The starting design is a 65-residue minibinder of three helices, modelled against the flagellar export protein FliJ from Phyllobacterium. All structures and outcomes described here are computational predictions, and none comes from an experiment.

Target sequence: MSIKPGSRQSLRGMIKLQVLAKARHEMELSRLNAQFGAITEENAALFRMQNDRFENGAGIVPADLIMKRLETNKAKQAGLSERMVREKRDLLAVSRTIDILRGRLRQLEQEMERAASAEEIEEYVIHTIVGGTSLP

Starting design: MSLRELLADLRFLRKNEAELREAARWFDEEEIEEMIRYAESQGLSPETIRAVREKIRRYWRARRR

This is the structural model for those sequences.
Amino acid sequence: MSIKPGSRQSLRGMIKLQVLAKARHEMELSRLNAQFGAITEENAALFRMQNDRFENGAGIVPADLIMKRLETNKAKQAGLSERMVREKRDLLAVSRTIDILRGRLRQLEQEMERAASAEEIEEYVIHTIVGGTSLP
Amino acid sequence: MSLRELLADLRFLRKNEAELREAARWFDEEEIEEMIRYAESQGLSPETIRAVREKIRRYWRARRR
Repeated sequence: MSIKPGSRQSLRGMIKLQVLAKARHEMELSRLNAQFGAITEENAALFRMQNDRFENGAGIVPADLIMKRLETNKAKQAGLSERMVREKRDLLAVSRTIDILRGRLRQLEQEMERAASAEEIEEYVIHTIVGGTSLP
Repeated sequence: MSLRELLADLRFLRKNEAELREAARWFDEEEIEEMIRYAESQGLSPETIRAVREKIRRYWRARRR
């Protein structure tokens, strides 16, 4: 069914909601990237512990704890990567929807401008040719 | 007599200070206790173990605002 008052206000409202959704996806993606990066930093520290222990022979952190943490971190990063892929997909879909809606808004605004211009011309013609009766 | 033992414990603690800081940063409380039990099993003195616990607590307090 067509939106009979596909009014400018309705399209602007829809665009505003989509822009908000886009911002939420961007924030979530940023949060996921930060979490992924933090785990990368932790893994670097864990690898240094392993290397130091190999070269220097001493460590206060048990080797099996390091290995268990690395395996847990690998799983966490895999999950974060999957979530980031989904967020990127959703972000692109929202961005495309915004582009479509903005295009429709521009088209609607052009139609409204043409209609207003046509009405002005018609009103001018009536007042000029017919003698310009005042009321409405 | 435990002077040599104490000096070895202090050398061990100094050598592992960076590792201890990283552990405090990344590991949760249960993992830290596992680390402590491991240190105890390696023969570190109770005094050295108390020092390790205090360093962990200090790192945790510094991390929290």

The binder sits across two target helices and the loop between them. Its first helix runs past target E41, A45, R48 and M49, while binder F27, in the following turn, lies among target L46, V61, L65 and R69. Side chains from all three binder helices gather around I60 in the target loop. Each round edits the working design, the best one so far. Residues belong to the binder unless marked as the target's.

Round 1. What does E19->M/E22->H/F27->M do? E19 pairs with target R53 and hydrogen-bonds to the backbone of target I60 and V61. E22 pairs with target R48, and F27 lies between the target helices.

Result: The variant ranks far lower and cannot be placed reliably. Giving up two salt bridges and an aromatic ring at once may be too much, though no single edit can be blamed.

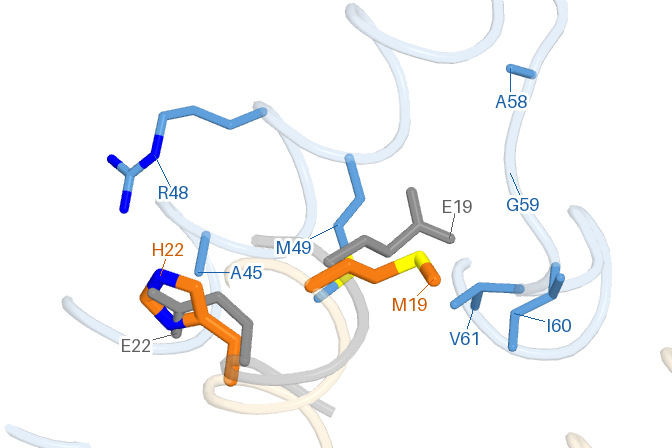
E19->M/E22->H near target R48, M49 and I60, with old side chains gray, new ones orange and target residues blue. Each close-up shows one of several predicted models, with close polar atoms joined by dashes; the text goes by what most predictions agree on, which may be fewer bonds.

Round 2. How does E22->M/W26->N/V52->I compare? Besides its salt bridge, E22 touches target A45 and M49. W26 rests on target E41 and E42, and V52 on target I60.

Result: Predicted affinity is about unchanged, and the starting design stays. M22 meets target L46 and M49, and I52 still reaches target I60. N26 retains a backbone hydrogen bond to target R69, which suggests that this bond needs no large ring.

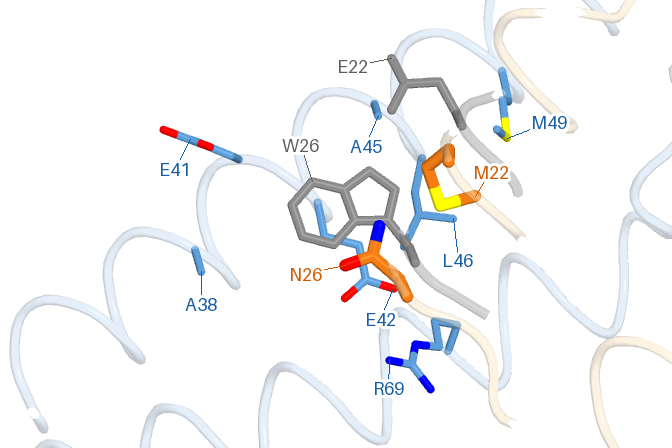
W26->N/E22->M beside target E42, L46, M49 and R69.

Round 3. What follows from N16->V/E19->L/M35->I? All three original residues touch target I60, and M35 also meets target V61 and P62.

Result: Predicted affinity decreases, and the binder's placement is uncertain. Leucine's side chain cannot make the hydrogen bonds of E19, one possible cost among the three edits.

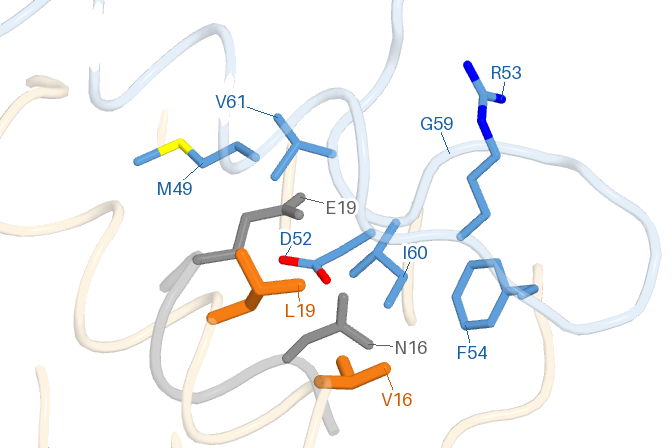
E19->L/N16->V near target D52, R53 and I60.

Round 4. Where does F12->R/K15->F/E19->T rank? F12 leans on target I60, K15 on target A58, and E19 bonds to the same loop.

Result: It ranks lower, with no dependable pose. Three contacts with the target loop change together, so the cause remains open.

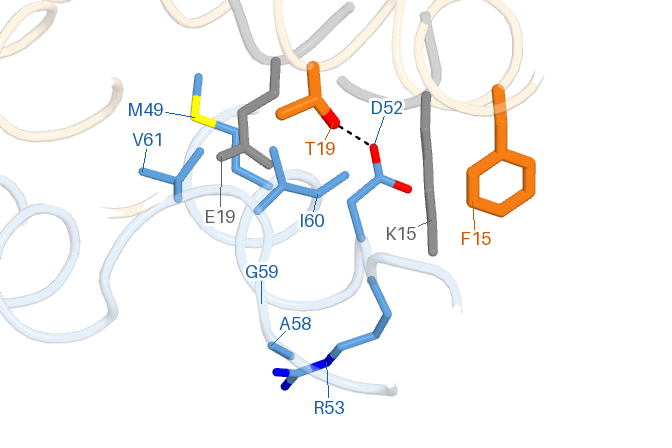
E19->T/K15->F beside target R53, A58 and I60.

Round 5. What is the effect of L20->V/M35->F? L20 touches target I60, and M35 lies along target I60, V61 and P62.

Result: The pair lowers predicted affinity and leaves the pose unresolved. Both replacements are hydrophobic, so shape may be the problem: valine has less reach than leucine, and phenylalanine is bulkier and stiffer than methionine.

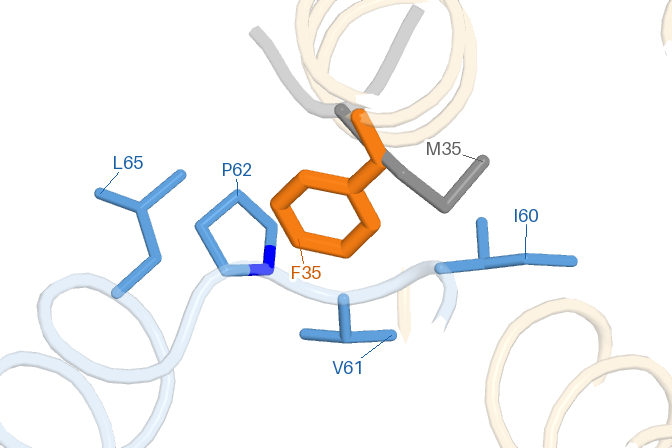
M35->F next to target I60, V61, P62 and L65.

Round 6. How does E22->V/F27->Y fare? E22 forms the salt bridge to target R48, and F27 sits against target L46, V61, L65 and R69.

Result: This variant ranks lower, and its contacts cannot be read with confidence. Valine removes a charge and suits helices poorly, but its effect cannot be separated from that of the added hydroxyl.

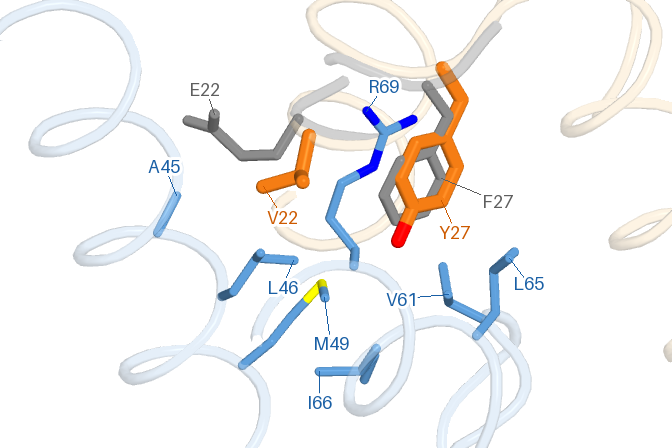
F27->Y/E22->V among target A45, L46, M49 and L65.

Round 7. What happens with E22->D/W26->P? E22 faces target R48, while W26, at the end of the first helix, covers target E41 and E42.

Result: Predicted affinity decreases sharply, and no reliable complex emerges. Proline is the likelier culprit, since it removes a broad side chain and can distort a helix, whereas aspartate preserves the charge.

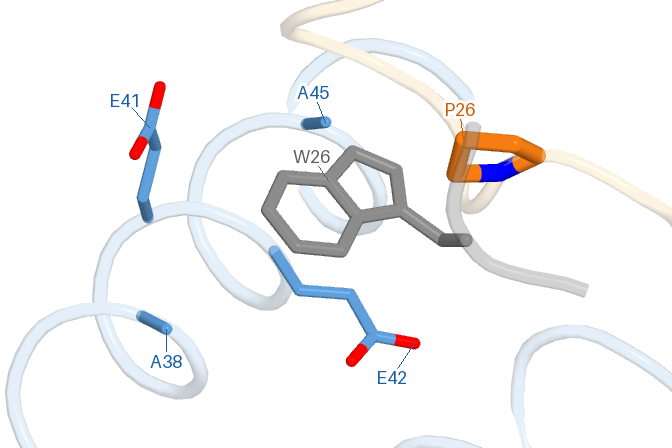
W26->P laid onto the earlier design's pose, near target E41, E42 and A45.

Round 8. What does W26->Y/Q42->R do? W26 touches target E41 and E42, while Q42, in the second helix, has no lasting contact with the target.

Result: The variant ranks higher and becomes the working design. Y26 rests on target E42 and A45 and keeps the backbone bond to target R69. R42 reaches target A58 and hydrogen-bonds to the backbone of target G59. Either the smaller ring's fit or the new hold on the loop could explain the gain.

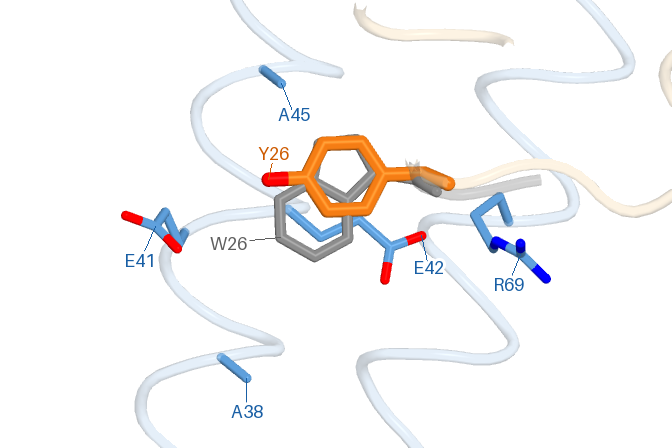
W26->Y beside target E41, E42, A45 and R69.

Round 9. How does Y26->F/R42->W compare? Y26 lies on target E42 and A45, and R42 engages target A58 and G59.

Result: Predicted affinity decreases. F26 makes the same contacts as tyrosine, while W42 touches target A58 without the bond to target G59. That lost bond is a plausible cause, although the missing tyrosine hydroxyl may also matter.

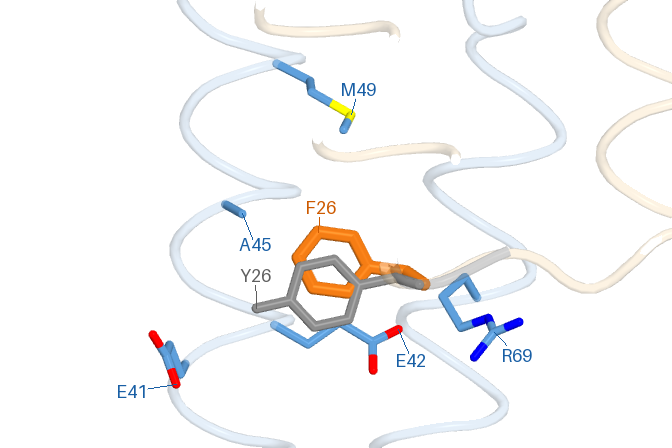
Y26->F near target E42, A45 and R69.

Round 10. Where does L13->S/E22->L/A23->V rank? L13 has no regular target partner, E22 pairs with target R48, and A23 only grazes target M49 and V61.

Result: It ranks far lower, without a trustworthy pose. Serine may weaken the binder's own core, leucine forfeits the salt bridge, and valine may crowd a tight space.

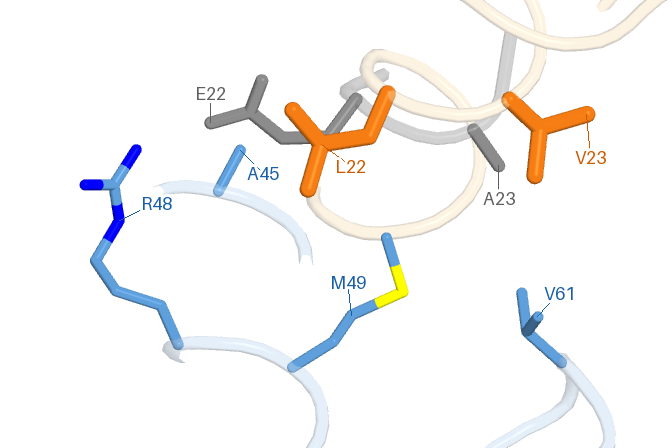
E22->L/A23->V beside target A45, R48, M49 and V61.

Round 11. What comes of N16->H/E22->D/A39->L? N16 now only brushes target G59 and I60, E22 contacts target A45, R48 and M49, and A39 makes no steady contact.

Result: Predicted affinity increases, and all three edits are carried forward. H16 and L39 both settle against target I60, while D22 preserves the salt bridge to target R48. Closer enclosure of that isoleucine may be the benefit, though no edit is tested alone.

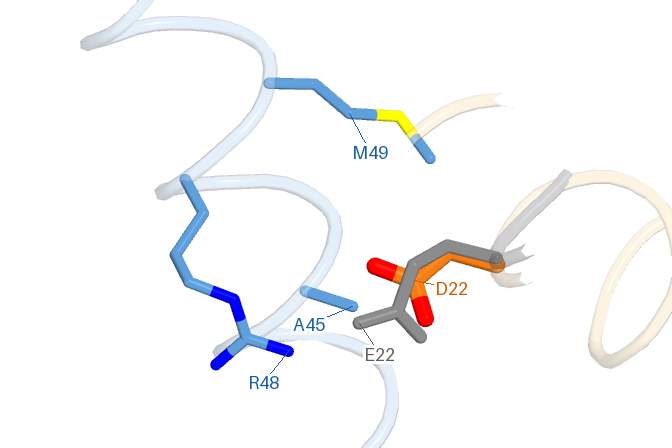
E22->D next to target A45, R48 and M49.

Round 12. What is the effect of D9->A/E19->S/F27->Y? D9 has no settled target contact, E19 bonds to the backbone of target I60 and V61, and F27 lies between the target helices.

Result: The variant ranks higher and takes over as the working design. S19 and H16 both hydrogen-bond to target D52, and F12 meets target F54. Y27 stays between the helices and adds a hydrogen bond to the backbone of target L65, while A9 remains unengaged. The new bonds plausibly outweigh those given up. F27->Y also appears in the lower-ranked round 6, a reminder that a combined outcome does not judge each edit.

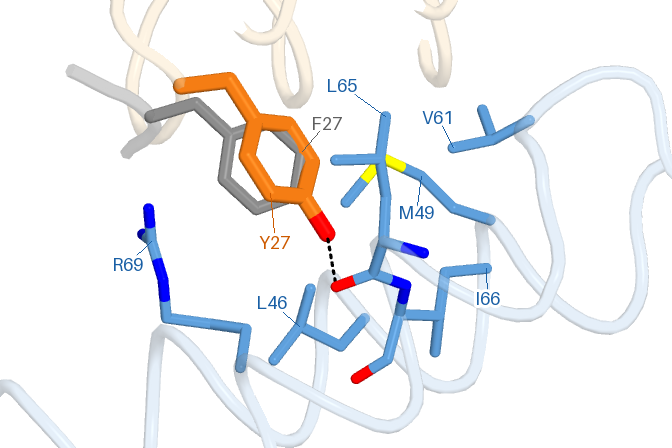
F27->Y among target L46, M49, L65 and R69.

Round 13. How does D22->Q/Y26->P/Y27->P fare? D22 pairs with target R48, Y26 covers target E42 and A45, and Y27 touches target L46, M49, L65 and R69.

Result: A large decrease in predicted affinity follows, with no clear placement. Consecutive prolines remove both aromatic rings and probably deform the turn, while glutamine gives up the charge.

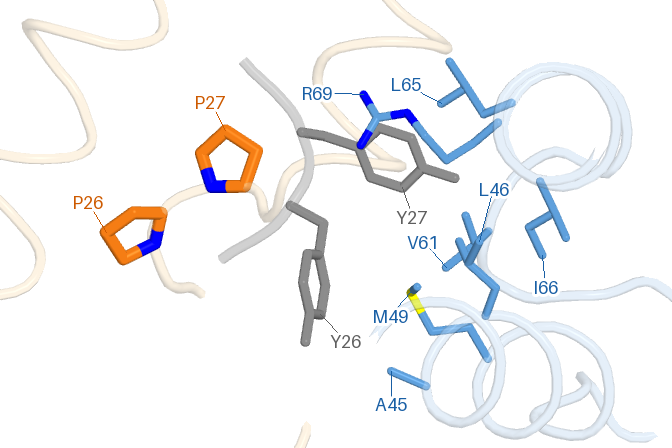
Y27->P/Y26->P laid onto the earlier design's pose, near target L46, L65 and R69.

Round 14. What does M1->P/L6->I/M35->I do? Neither M1 nor L6 holds a target contact, and M35 now touches only target P62.

Result: The rank is about level, so the working design stands. I35 reaches target V61, P62 and L65, while E34 loses touch with target L65. The wider contact brings no evident net gain.

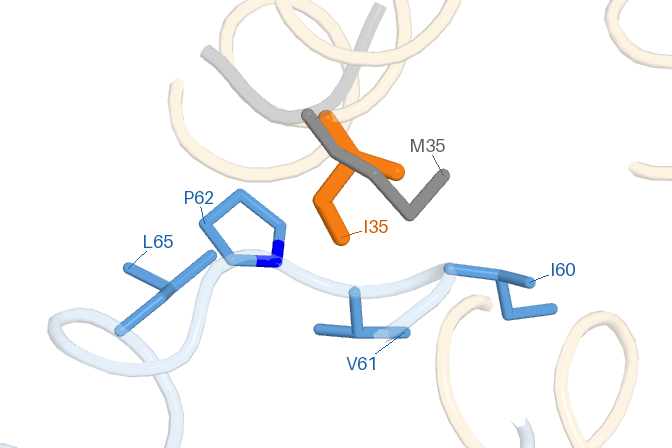
M35->I beside target V61, P62 and L65.

Round 15. What follows from Y27->K/E31->N? Both original residues lie against target L65, and E31 forms a salt bridge with target R69.

Result: The variant ranks far lower, and its pose is in doubt. Lysine would bring a positive charge to a largely hydrophobic patch beside target R69 just as that arginine loses its acidic partner, a likely source of the penalty.

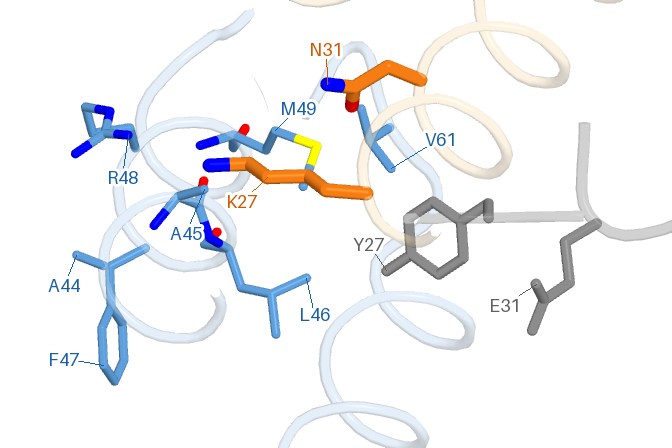
Y27->K/E31->N laid onto the earlier design's pose, near target L46, M49 and V61.

Round 16. How does E17->A/A18->E/M35->I compare? E17 and A18 have no consistent target partners, and M35 rests on target P62.

Result: Predicted affinity holds roughly steady, and the edits are not kept. E18 gains a salt bridge to target R48, and I35 again spreads to target V61 and L65. The new bridge may add little because D22 already pairs with that arginine.

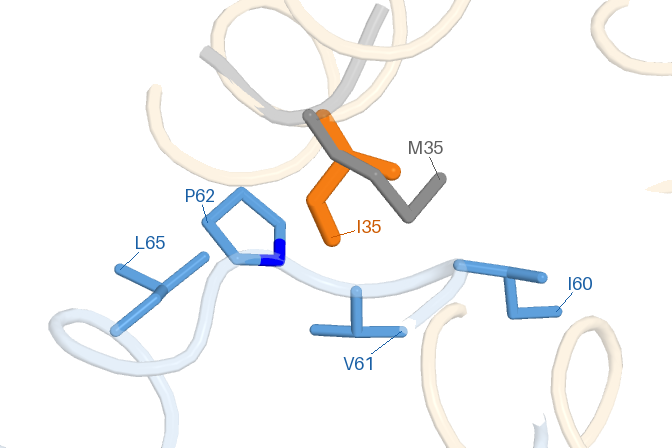
M35->I near target I60, V61, P62 and L65.

Round 17. Where does E34->D/L39->Q rank? E34 touches target L65, and L39 sits against target F54 and I60.

Result: It ranks lower. The shorter D34 falls out of contact, and E31 also loses target L65. Q39 keeps target F54 but trades packing against target I60 for a hydrogen bond to its backbone. That bond apparently does not repay the lost nonpolar contact.

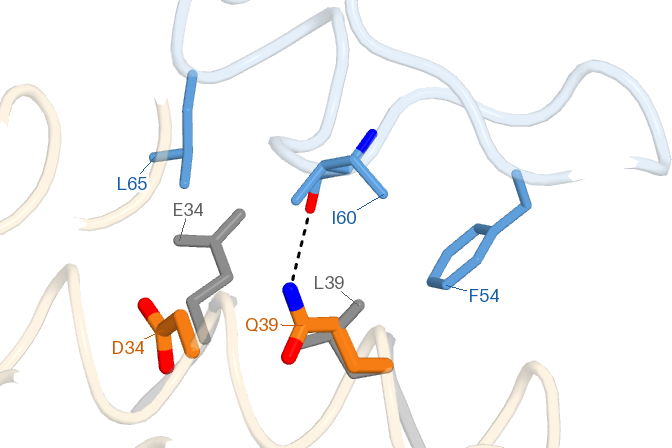
L39->Q/E34->D beside target F54, I60 and L65.

Round 18. What happens with M35->I/R50->E? M35 touches target P62, while R50, in the third helix, has no stable target contact.

Result: The ranking is essentially unchanged, as is the working design. I35 once more meets target V61, P62 and L65, and E50 finds no partner. Level outcomes with three different sets of companion edits suggest that M35->I is close to neutral here.

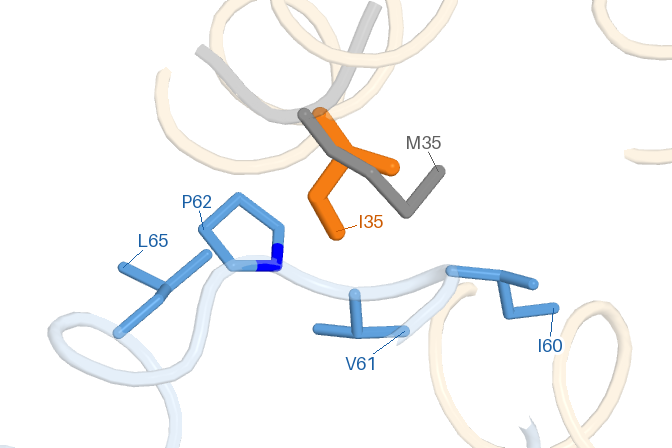
M35->I alongside target V61, P62 and L65.

Round 19. What comes of S19->W/R25->Y/Y38->L? S19 hydrogen-bonds to target D52, and R25 pairs with target E41. Y38 lies along the target loop, bonding to the backbone of target G59.

Result: Predicted affinity decreases steeply. W19 touches target M49, D52, I60 and V61, and L38 stays on the loop, but neither keeps its predecessor's hydrogen bond. Y25 makes no steady contact, and Y27 loses its bond to target L65. Hydrophobic bulk seems a poor substitute for these polar links.

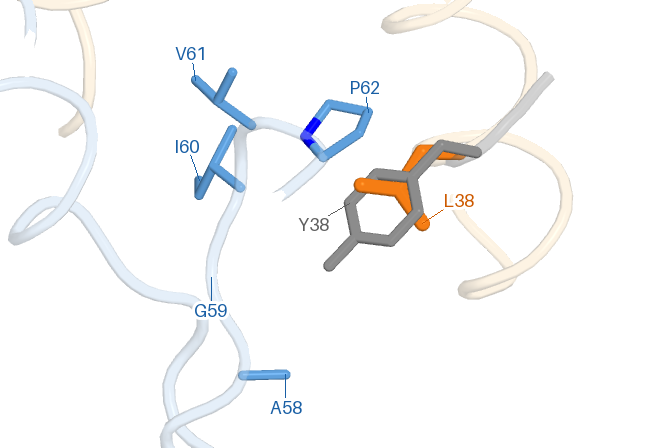
Y38->L next to target G59, I60, V61 and P62.

The best design overall is the one from round 12, which ranks far higher than the start and has a confidently predicted interface. It carries D9->A/N16->H/E19->S/E22->D/W26->Y/F27->Y/A39->L/Q42->R.

Final design: MSLRELLAALRFLRKHEASLRDAARYYDEEEIEEMIRYLESRGLSPETIRAVREKIRRYWRARRR

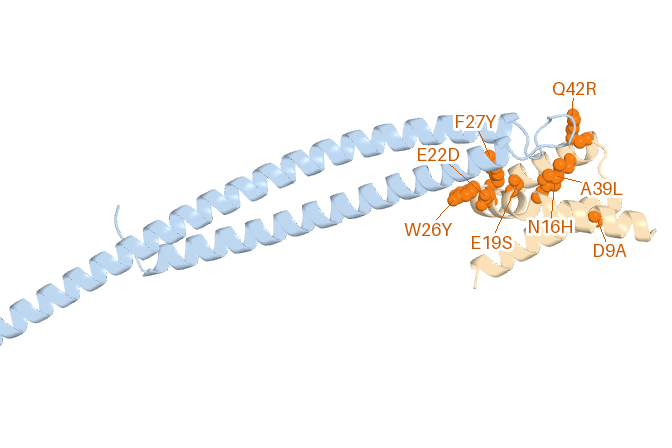
The whole final complex, with the target pale blue, the binder pale orange and side chains that differ from the start as orange spheres.

At the target loop, the predictions favor hydrophobic cover edged with hydrogen bonds. F12, L39, R42 and L44 surround target F54, while H16, S19, Y38 and L39 enclose target I60. Histidine at 16 and a small serine at 19 bond to target D52, tyrosine at 38 bonds to the loop backbone, and K15 pairs with target E55. Methionine and isoleucine serve about equally at 35, beside target P62.

Along the target helices, the predictions favor tyrosines at 26 and 27, the latter combining a ring against target L46, M49 and L65 with a bond to the target backbone. Complementary charges flank them: acids at 22 and 31 for target R48 and R69, and arginine at 25 for target E41.

Because edits always come in groups, these preferences are inferences. The predictions argue against proline at 26 or 27, a positive charge at 27 coupled with loss of the acid at 31, and a polar residue at 39 coupled with a shorter one at 34. They also disfavor trading the hydrogen-bonding side chains at 19 and 38 for hydrophobic ones.